Researcher: The target is a DUF4178 domain-containing protein from Maricaulis sp., and the sequence may be one domain of it: MTLISSLAPLAIAVSGVLSDAPVPQDIRFDVFRNGSPMGAHEVAFSRTDAGDLRVDIDIDLSVRFGPIQVFRYEHDATEYWRNGDLVAVQAATFSDGEWSRWQAGFEQASQIDFDVLPPSSHWLGYDPTLSAVLNTETGEAMEVVIESYEPAPFDTGAGSVMARRVRMTGSLTVDLWYDEAGNWVGCEFEARGQRIRYVLAT
The starting binder is a minibinder of 79 residues: NERLEYILRRLRRFADNFYDDVNEDGNVELLGQDVFYDEEDGELSLRLELRVYEDDDEEDYTFYIFYDPDDDSIDVEPD

Predicted starting complex, target first:
Amino acid sequence: MTLISSLAPLAIAVSGVLSDAPVPQDIRFDVFRNGSPMGAHEVAFSRTDAGDLRVDIDIDLSVRFGPIQVFRYEHDATEYWRNGDLVAVQAATFSDGEWSRWQAGFEQASQIDFDVLPPSSHWLGYDPTLSAVLNTETGEAMEVVIESYEPAPFDTGAGSVMARRVRMTGSLTVDLWYDEAGNWVGCEFEARGQRIRYVLAT
Amino acid sequence: NERLEYILRRLRRFADNFYDDVNEDGNVELLGQDVFYDEEDGELSLRLELRVYEDDDEEDYTFYIFYDPDDDSIDVEPD
């Protein structure tokens, strides 16, 4: 018989996703485009009456040229976690001049296997063996390759911490940083030839 | 073909929404809207020409709206 040692990956074992654990501390990033502020990315945690962890994700980004807003992006998502498992997601995204909305896991039977398709919301991190994530903008699978690097000093904007860089490639390309406790502390990517950098605001 | 029709639909819809959004206060005039194809890059784009009125003054802006197939997104760049 095989000894079963199911060590959840560092990111999955974040204490806040367990029913009785303390609620994680909220996260706020200020988002910069080539060093100029463009908005914010927030993750707020709360506990439902049923004991689930509720995660509210709010992203609000914009760029102006004179009086004209030439870029706008909004993403509002809610995730529900029970005993370490994602059980429901709903999201609304404004991108390319249009709103889109989707949800899964509510009263109707879900068609998404959240165990093998975790959300692309970054705050919990990623198991490096994953080959796909749930795109929280569309509710569809998004193929990825995940690479993890050794911890190194990282400037969060609120101080230097030891952080592990995680690079996701494939359907999207992003660098993510997680401190030694598994907290999400940084994000960088290139979009439209512009360098996007997250700076921890707390 | 279906791909080009999809891209044109995306560009025109974006341009309509973009104009409606910037003209929320009724102070923006649409001067021109043209679609063109760059044969060297194989890219479709939509040129949008706007006039913004503020007080007794006016200023014209030209934007290019194009589709990025790598991430299925729409970009806006000033002239």
């Amino acid at each position: 018989m095989t000894l079963i040692s199911s060590l959840a990956p560092l990111a999955i074992a974040v204490s806040g996703v367990l029913s009785d654990a303390p609620v994680p501390q909220d996260i706020r990033f200020d988002v910069f485009r080539n060093g100029s502020p463009m908005g914010a990315h927030e993750v707020a945690f709360s506990r439902t009456d049923a004991g689930d962890l509720r995660v509210d994700i709010d992203i609000d980004l914009s760029v102006r040229f004179g009086p004209i807003q030439v870029f706008r992006y909004e993403h509002d998502a809610t995730e529900y976690w029970r005993n370490g498992d994602l059980v429901a997601v709903q999201a609304a995204t404004f991108s390319d001049g249009e709103w889109s909305r989707w949800q899964a896991g509510f009263e109707q039977a879900s068609q998404i296997d959240f165990d093998v398709l975790p959300p692309s919301s970054h705050w919990l991190g990623y198991d490096p063996t994953l080959s796909a994530v749930l795109n929280t903008e569309t509710g569809e699978a998004m193929e990825v390759v995940i690479e993890s690097y050794e911890p190194a000093p990282f400037d969060t904007g609120a101080g230097s911490v030891m952080a592990r860089r995680v690079r996701m490639t494939g359907s999207l390309t992003v660098d993510l940083w997680y401190d030694e406790a598994g907290n999400w502390v940084g994000c960088e990517f290139e979009a439209r030839g512009q360098r996007i950098r997250y700076v921890l605001a707390t | 073909n279906e791909r080009l029709e999809y891209i044109l639909r995306r560009l025109r819809r974006f341009a309509d929404n973009f104009y409606d959004d910037v003209n929320e206060d009724g102070n923006v005039e649409l001067l021109g809207q043209d679609v063109f194809y760059d044969e060297e890059d194989g890219e479709l784009s939509l040129r949008l020409e706007l006039r913004v009125y503020e007080d007794d003054d006016e200023e014209d802006y030209t934007f290019y709206i194009f589709y990025d197939p790598d991430d299925d997104s729409i970009d806006v760049e000033p002239d």
All structures here are computed, and the effect of each mutation is inferred from how favorably a structure prediction model scores the interface, not from any measurement. The first variant is D to Y at position 71, in the loop before the binder's last strand. How should it be ranked against the baseline?

Modeller: Above it, by prediction. D71 has no steady contact with the target. Y71 reaches the target's E190 and R192, though only lightly. A plausible reason is that a large aromatic ring offers some surface to R192, where the short aspartate offers none. The contact is thin, so it explains the gain only in part. Y71 is carried forward into the baseline.

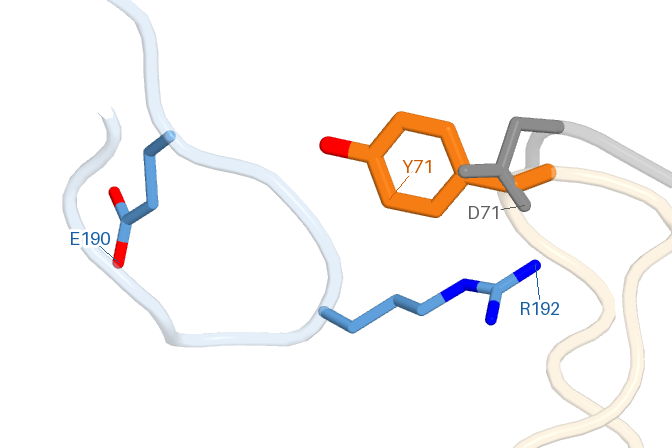
D71Y in close-up, with the old side chain in gray, the new one in orange and the target's E190 and R192 in blue. Only one of the repeated predictions is pictured each time, with dashes for its possible hydrogen bonds; some don't hold up in repeat predictions, and the text doesn't count them.

Researcher: Next is Y to N at position 61, on the binder's third strand. Is the effect on affinity positive, negative or null?

Modeller: Negative, and the predicted drop is large. In the baseline, Y61 lies against the target's F65 and P67. With asparagine there, the model no longer settles on a placement for the side chain, and both contacts go. Asparagine is small and polar, so it probably makes a poor partner for a phenylalanine and a proline that had an aromatic ring to rest on. The baseline keeps Y61.

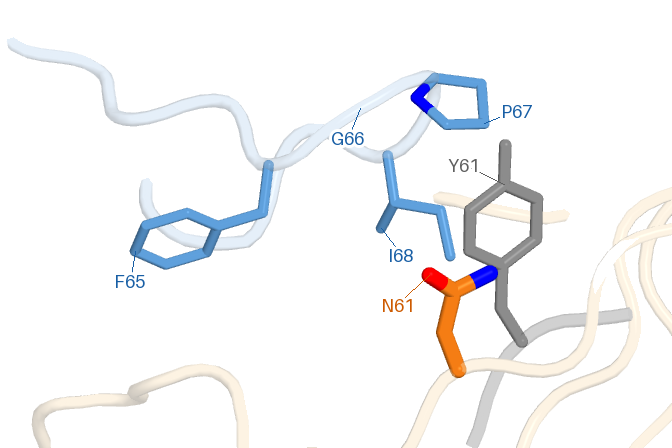
Y61N in close-up, with the target's F65, G66, P67 and I68.

Researcher: Now two mutations together, both on helix 1: N to V at position 17 and D to E at position 21. How does the pair change affinity?

Modeller: It probably raises it. N17 uses its side chain to hydrogen-bond the backbone of the target's G97; V17 gives that up and rests against F94 and G97 instead. D21 only brushes Q69, while the longer E21 forms a salt bridge with R72. Elsewhere, the binder's R10 loses its salt bridge with the target's D96. Nonpolar contact with F94 and a new charge pair could both help, but this variant can't say which mutation matters. Both enter the baseline.

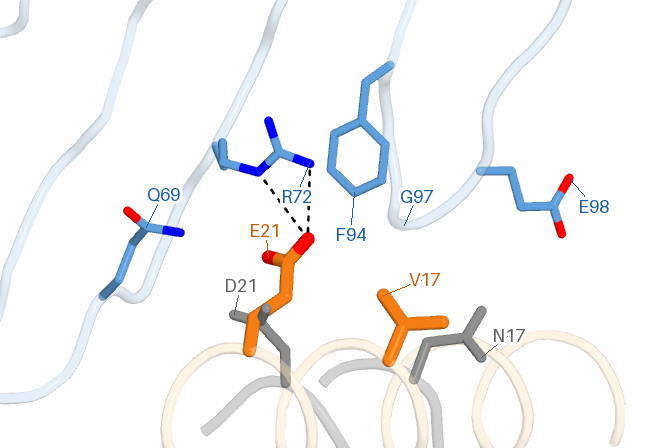
N17V and D21E in close-up, with the target's Q69, R72, F94, G97 and E98.

Researcher: Back to the loop, with Y to F at position 71. That removes only a hydroxyl. Where does the variant rank?

Modeller: Far below the baseline, according to the prediction. Y71 now packs against the target's R192, a firmer contact than when it was first introduced. F71 has no placement the model trusts, and the contact with R192 disappears. Since the two side chains differ only by the hydroxyl, the ring alone seems not to be enough in this loop, and the polar group probably helps hold it in place. Y71 stays.

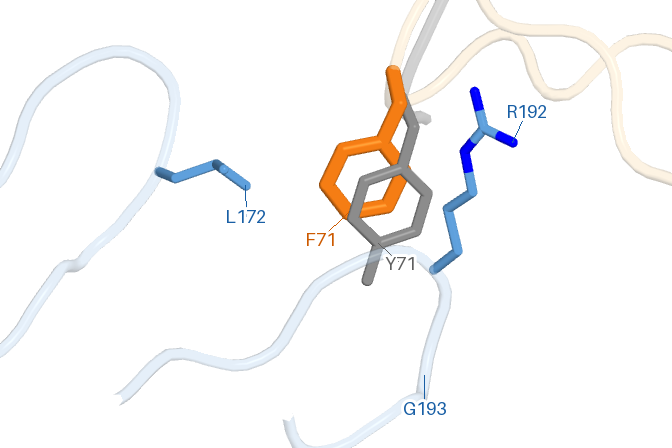
Y71F in close-up, with the target's L172, R192 and G193.

Researcher: Another pair: F to A at position 18 on helix 1, and F to G at position 63 on strand 3. Positive, negative or null?

Modeller: Negative, by a wide margin in the prediction. F18 sits on the target's I68, and F63 covers F65, I68 and V70. Neither replacement is placed with confidence, so all of those contacts are lost. Alanine and glycine are probably too small to cover this greasy patch. Because both rings go at once, the loss can't be divided between them. The baseline keeps both phenylalanines.

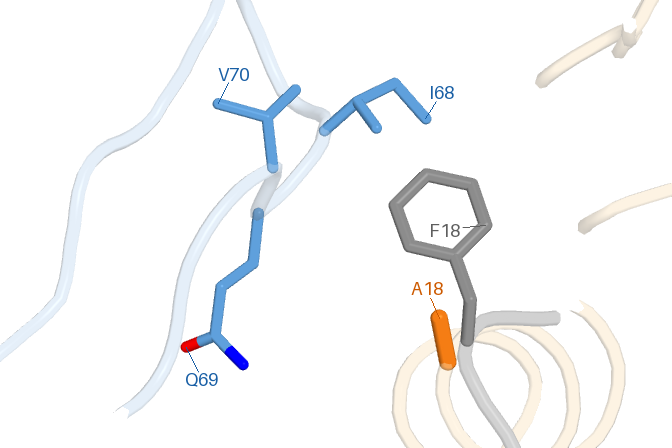
F18A, with the variant laid onto the earlier design's pose, beside the target's I68, Q69 and V70.

Researcher: What about V to N at position 17? That restores the starting residue, but leaves E21 in place.

Modeller: It probably lowers affinity, and by a lot. N17 recovers its side-chain hydrogen bond to the backbone of G97 but loses the packing on F94. Other contacts shift too: R10 regains its salt bridge with D96, R13 packs on E98, and F14 lets go of G97. On paper that is a fair exchange, so the contact list alone doesn't explain the size of the drop. One inference is that a nonpolar side chain suits the neighborhood of F94 better than a polar amide. This variant also isolates position 17: with E21 present, valine is predicted to be much better than asparagine. V17 remains.

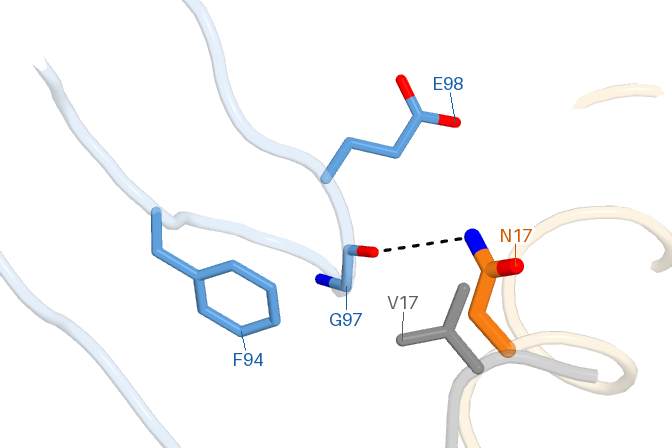
V17N in close-up, with the target's F94, G97 and E98.

Researcher: D to E at position 25, in the loop after helix 1. Where does that rank?

Modeller: Level with the baseline, as predicted. Neither D25 nor E25 has a steady contact with the target. Both are acidic, and one extra carbon in the side chain changes nothing at the interface, which fits the flat result. The mutation isn't adopted, so the baseline still has D25.

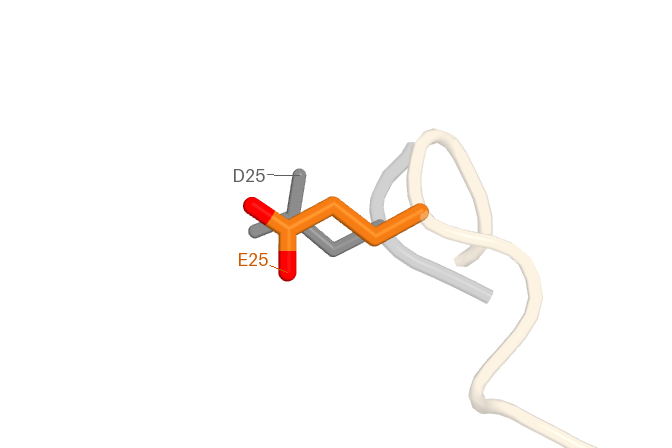
D25E in close-up, with no target residue near enough to be drawn.

Researcher: On the last strand, D to I at position 75. D75 forms a salt bridge with the target's R192, so what is the effect of replacing it?

Modeller: Positive, by prediction. The salt bridge goes, but I75 still packs against R192, and R10 recovers its salt bridge with D96. Isoleucine is larger and nonpolar, so it may cover the carbon chain of the arginine in a way aspartate can't. That is a tentative reading, since losing a charge pair would ordinarily be expected to cost something. I75 joins the baseline.

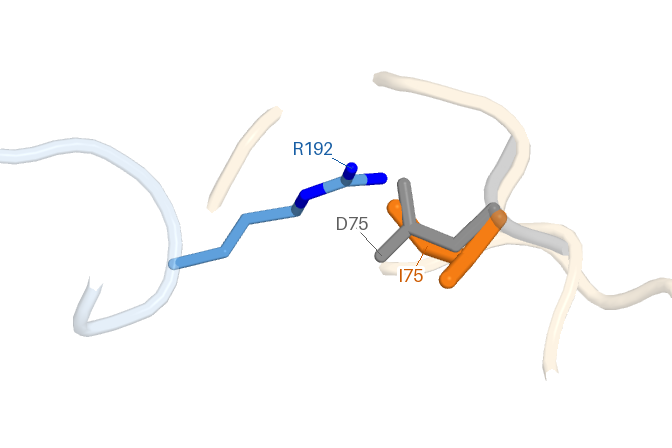
D75I in close-up, with the target's R192.

Researcher: R to E at position 13, on helix 1. How does reversing that charge change affinity?

Modeller: It probably lowers it, and severely. R13 forms a salt bridge with the target's E98. E13 brings a negative charge towards another negative charge, and the model finds no dependable position for it. Repulsion between the two acids is the likely reason. R13 stays in the baseline.

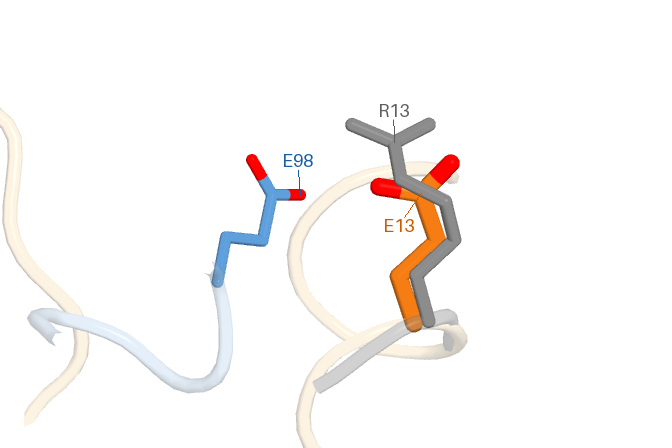
R13E, with the variant laid onto the earlier design's pose, beside the target's E98.

Researcher: Further along the same helix, V to N at position 22. How should it be ranked?

Modeller: Above the baseline, the model predicts. V22 touches the target's I68. N22 keeps that contact, adds packing on Q69, and hydrogen-bonds the Q69 backbone through its side chain. Here the polar group probably helps because it gains a partner without giving up the existing contact. At position 17, asparagine also had a backbone partner, but it lost its packing on F94. N22 is carried forward.

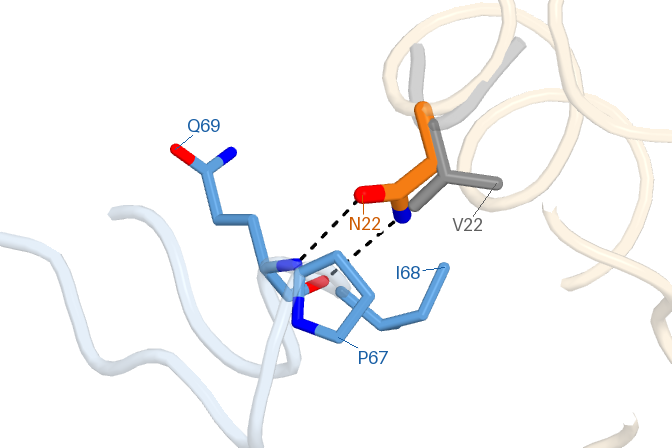
V22N in close-up, with the target's P67, I68 and Q69.

Researcher: V to I at position 76, on the last strand, is a small change. What is its effect on affinity?

Modeller: Negative, and predicted to be large. The contacts don't show why: V76 packs on the target's V70, I76 does the same, and F18 even gains a contact with V70. Isoleucine is slightly bigger, so crowding is possible, but nothing in the contacts confirms it. The baseline keeps V76.

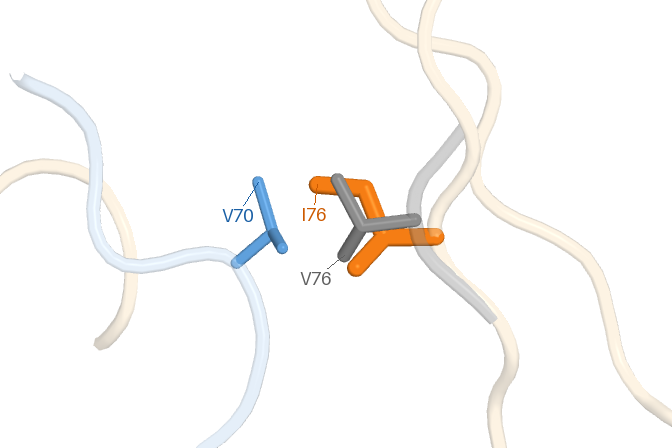
V76I in close-up, with the target's V70.

Researcher: F to Y at position 18, on helix 1, adds a hydroxyl to the ring. What happens?

Modeller: Affinity probably falls, and steeply. F18 rests on the target's I68. Y18 turns its attention to Q69, packing on it and hydrogen-bonding its backbone through the side chain, and the contact with I68 is lost. The new hydrogen bond evidently doesn't compensate in the prediction, perhaps because a polar hydroxyl fits poorly beside a greasy isoleucine. F18 stays.

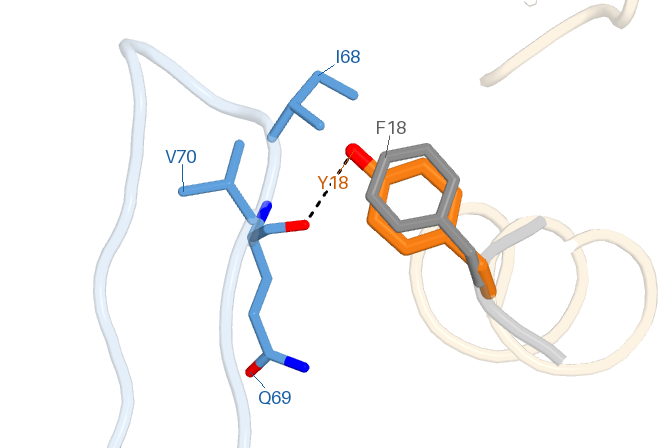
F18Y in close-up, with the target's I68, Q69 and V70.

Researcher: I to Y at position 74, on the last strand. Where does this variant land?

Modeller: Far below the baseline in the predicted ranking. I74 packs on D96 and hydrogen-bonds it through its own backbone. Y74 still packs on D96, but its backbone now bonds to R192 instead. The disturbance spreads: R10 loses its salt bridge with D96, F14 its contact with G97, and E21 its salt bridge with R72, while F18 gains V70. The much bulkier tyrosine probably shifts how the binder sits. I74 is retained.

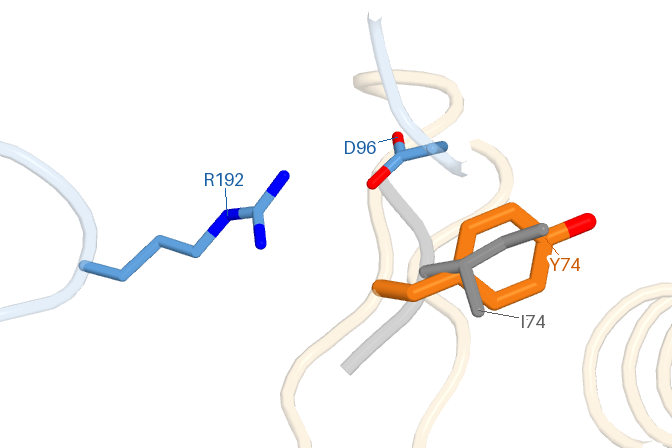
I74Y in close-up, with the target's D96 and R192.

Researcher: Two mutations again: F to Y at position 18, together with V to A at position 52 on strand 2. Positive, negative or null?

Modeller: Negative, again with a large predicted loss. Y18 makes the same swap as before, trading I68 for Q69. V52 packs on P67 and I68, and the smaller A52 keeps only P67. N22 also loses I68, although V28 and L50 pick it up and E21 moves onto F94. F18Y alone was already far worse, so this pair doesn't reveal what V52A does by itself. The likely common thread is weaker cover over I68 from the residues that held it. Neither mutation is kept.

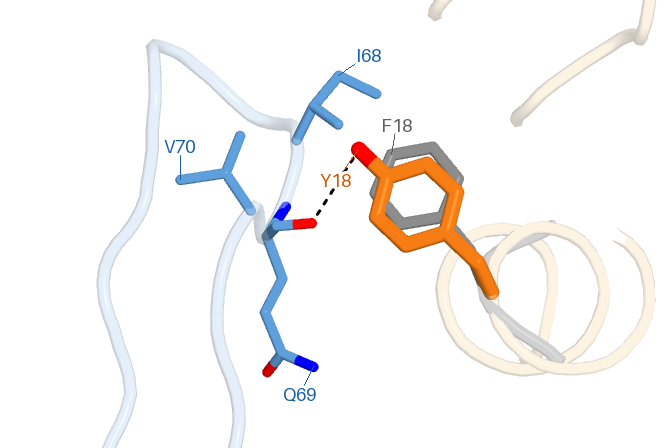
F18Y from the paired variant in close-up, with the target's I68, Q69 and V70.

Researcher: E to Q at position 21, on helix 1, removes the charge that pairs with R72. How does that change affinity?

Modeller: It probably leaves it unchanged. E21 has its salt bridge with R72; Q21 gives that up and packs on F94. The two are similar in size, and the new contact may offset the lost charge pair. So the salt bridge doesn't appear essential to the prediction. The baseline keeps E21.

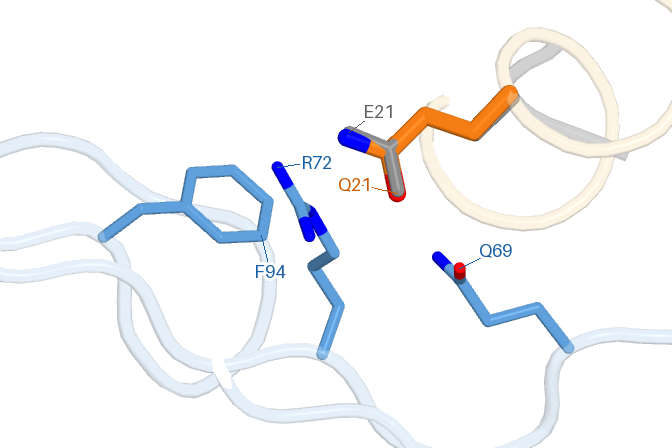
E21Q in close-up, with the target's Q69, R72 and F94.

Researcher: And F to R at position 14, also on helix 1, facing the target's D96. Where does it rank?

Modeller: Far below the baseline, by prediction. F14 packs on D96 and G97. R14 keeps the contact with D96 but loses G97, and no salt bridge appears despite the opposite charges. I74 also loses its packing on D96, while F18 gains V70. An aromatic ring probably fills this spot better than a long, flexible, charged chain. F14 stays.

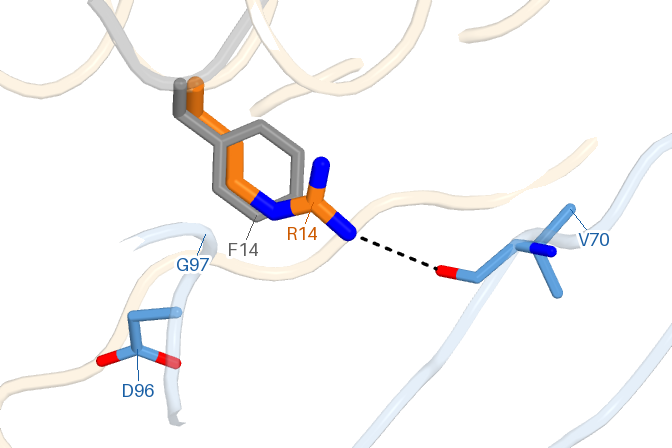
F14R in close-up, with the target's V70, D96 and G97.

Researcher: Which design stands as the best overall, and how does it compare with the start?

Modeller: It is the baseline carrying N17V, D21E, V22N, D71Y and D75I, and it is predicted to bind far better than the starting design.
The best design: NERLEYILRRLRRFADVFYDENNEDGNVELLGQDVFYDEEDGELSLRLELRVYEDDDEEDYTFYIFYDPDYDSIIVEPD

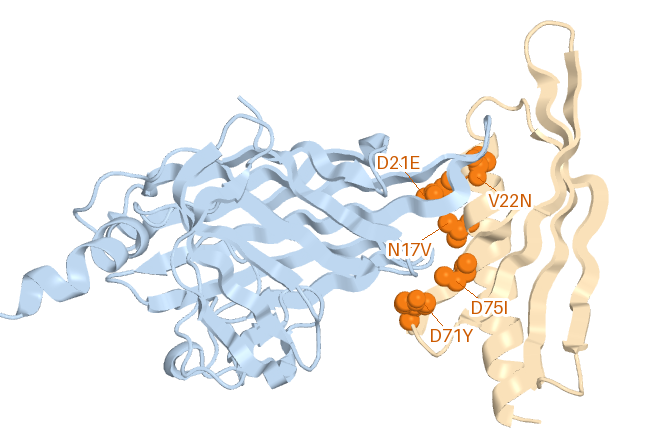
The whole final complex, with the target in pale blue, the binder in pale orange, and the side chains that differ from the start as orange spheres.

Researcher: So what does this target want from a binder?

Modeller: The predictions favor a greasy core with polar contacts placed around it. The core lies over the target's F65, P67, I68 and V70. Y61 should stay aromatic rather than become asparagine. F18 should stay phenylalanine, since even an added hydroxyl is costly. F63 looks important too, though it was only tested alongside F18. V76 should stay valine, for reasons the contacts don't show. V52 also touches this patch, but its own contribution remains unresolved.

Along the helix, position 14 favors an aromatic ring against D96 and G97, and position 17 a nonpolar side chain near F94. Position 13 needs a positive charge opposite E98, never an acid. Asparagine suits position 22, where it reaches the Q69 backbone and still touches I68. Position 21 is more forgiving: glutamate and glutamine come out about equal.

Near R192, the predictions favor tyrosine at 71, with both its ring and its hydroxyl, and isoleucine over aspartate at 75. Position 74 favors isoleucine over the bulkier tyrosine.

The broader lesson is to avoid shrinking or polarizing the core, and not to judge a mutation by its hydrogen bonds alone. N17 and Y18 each gain one and still fare far worse in the predictions, while N22 gains one, keeps its packing, and does better.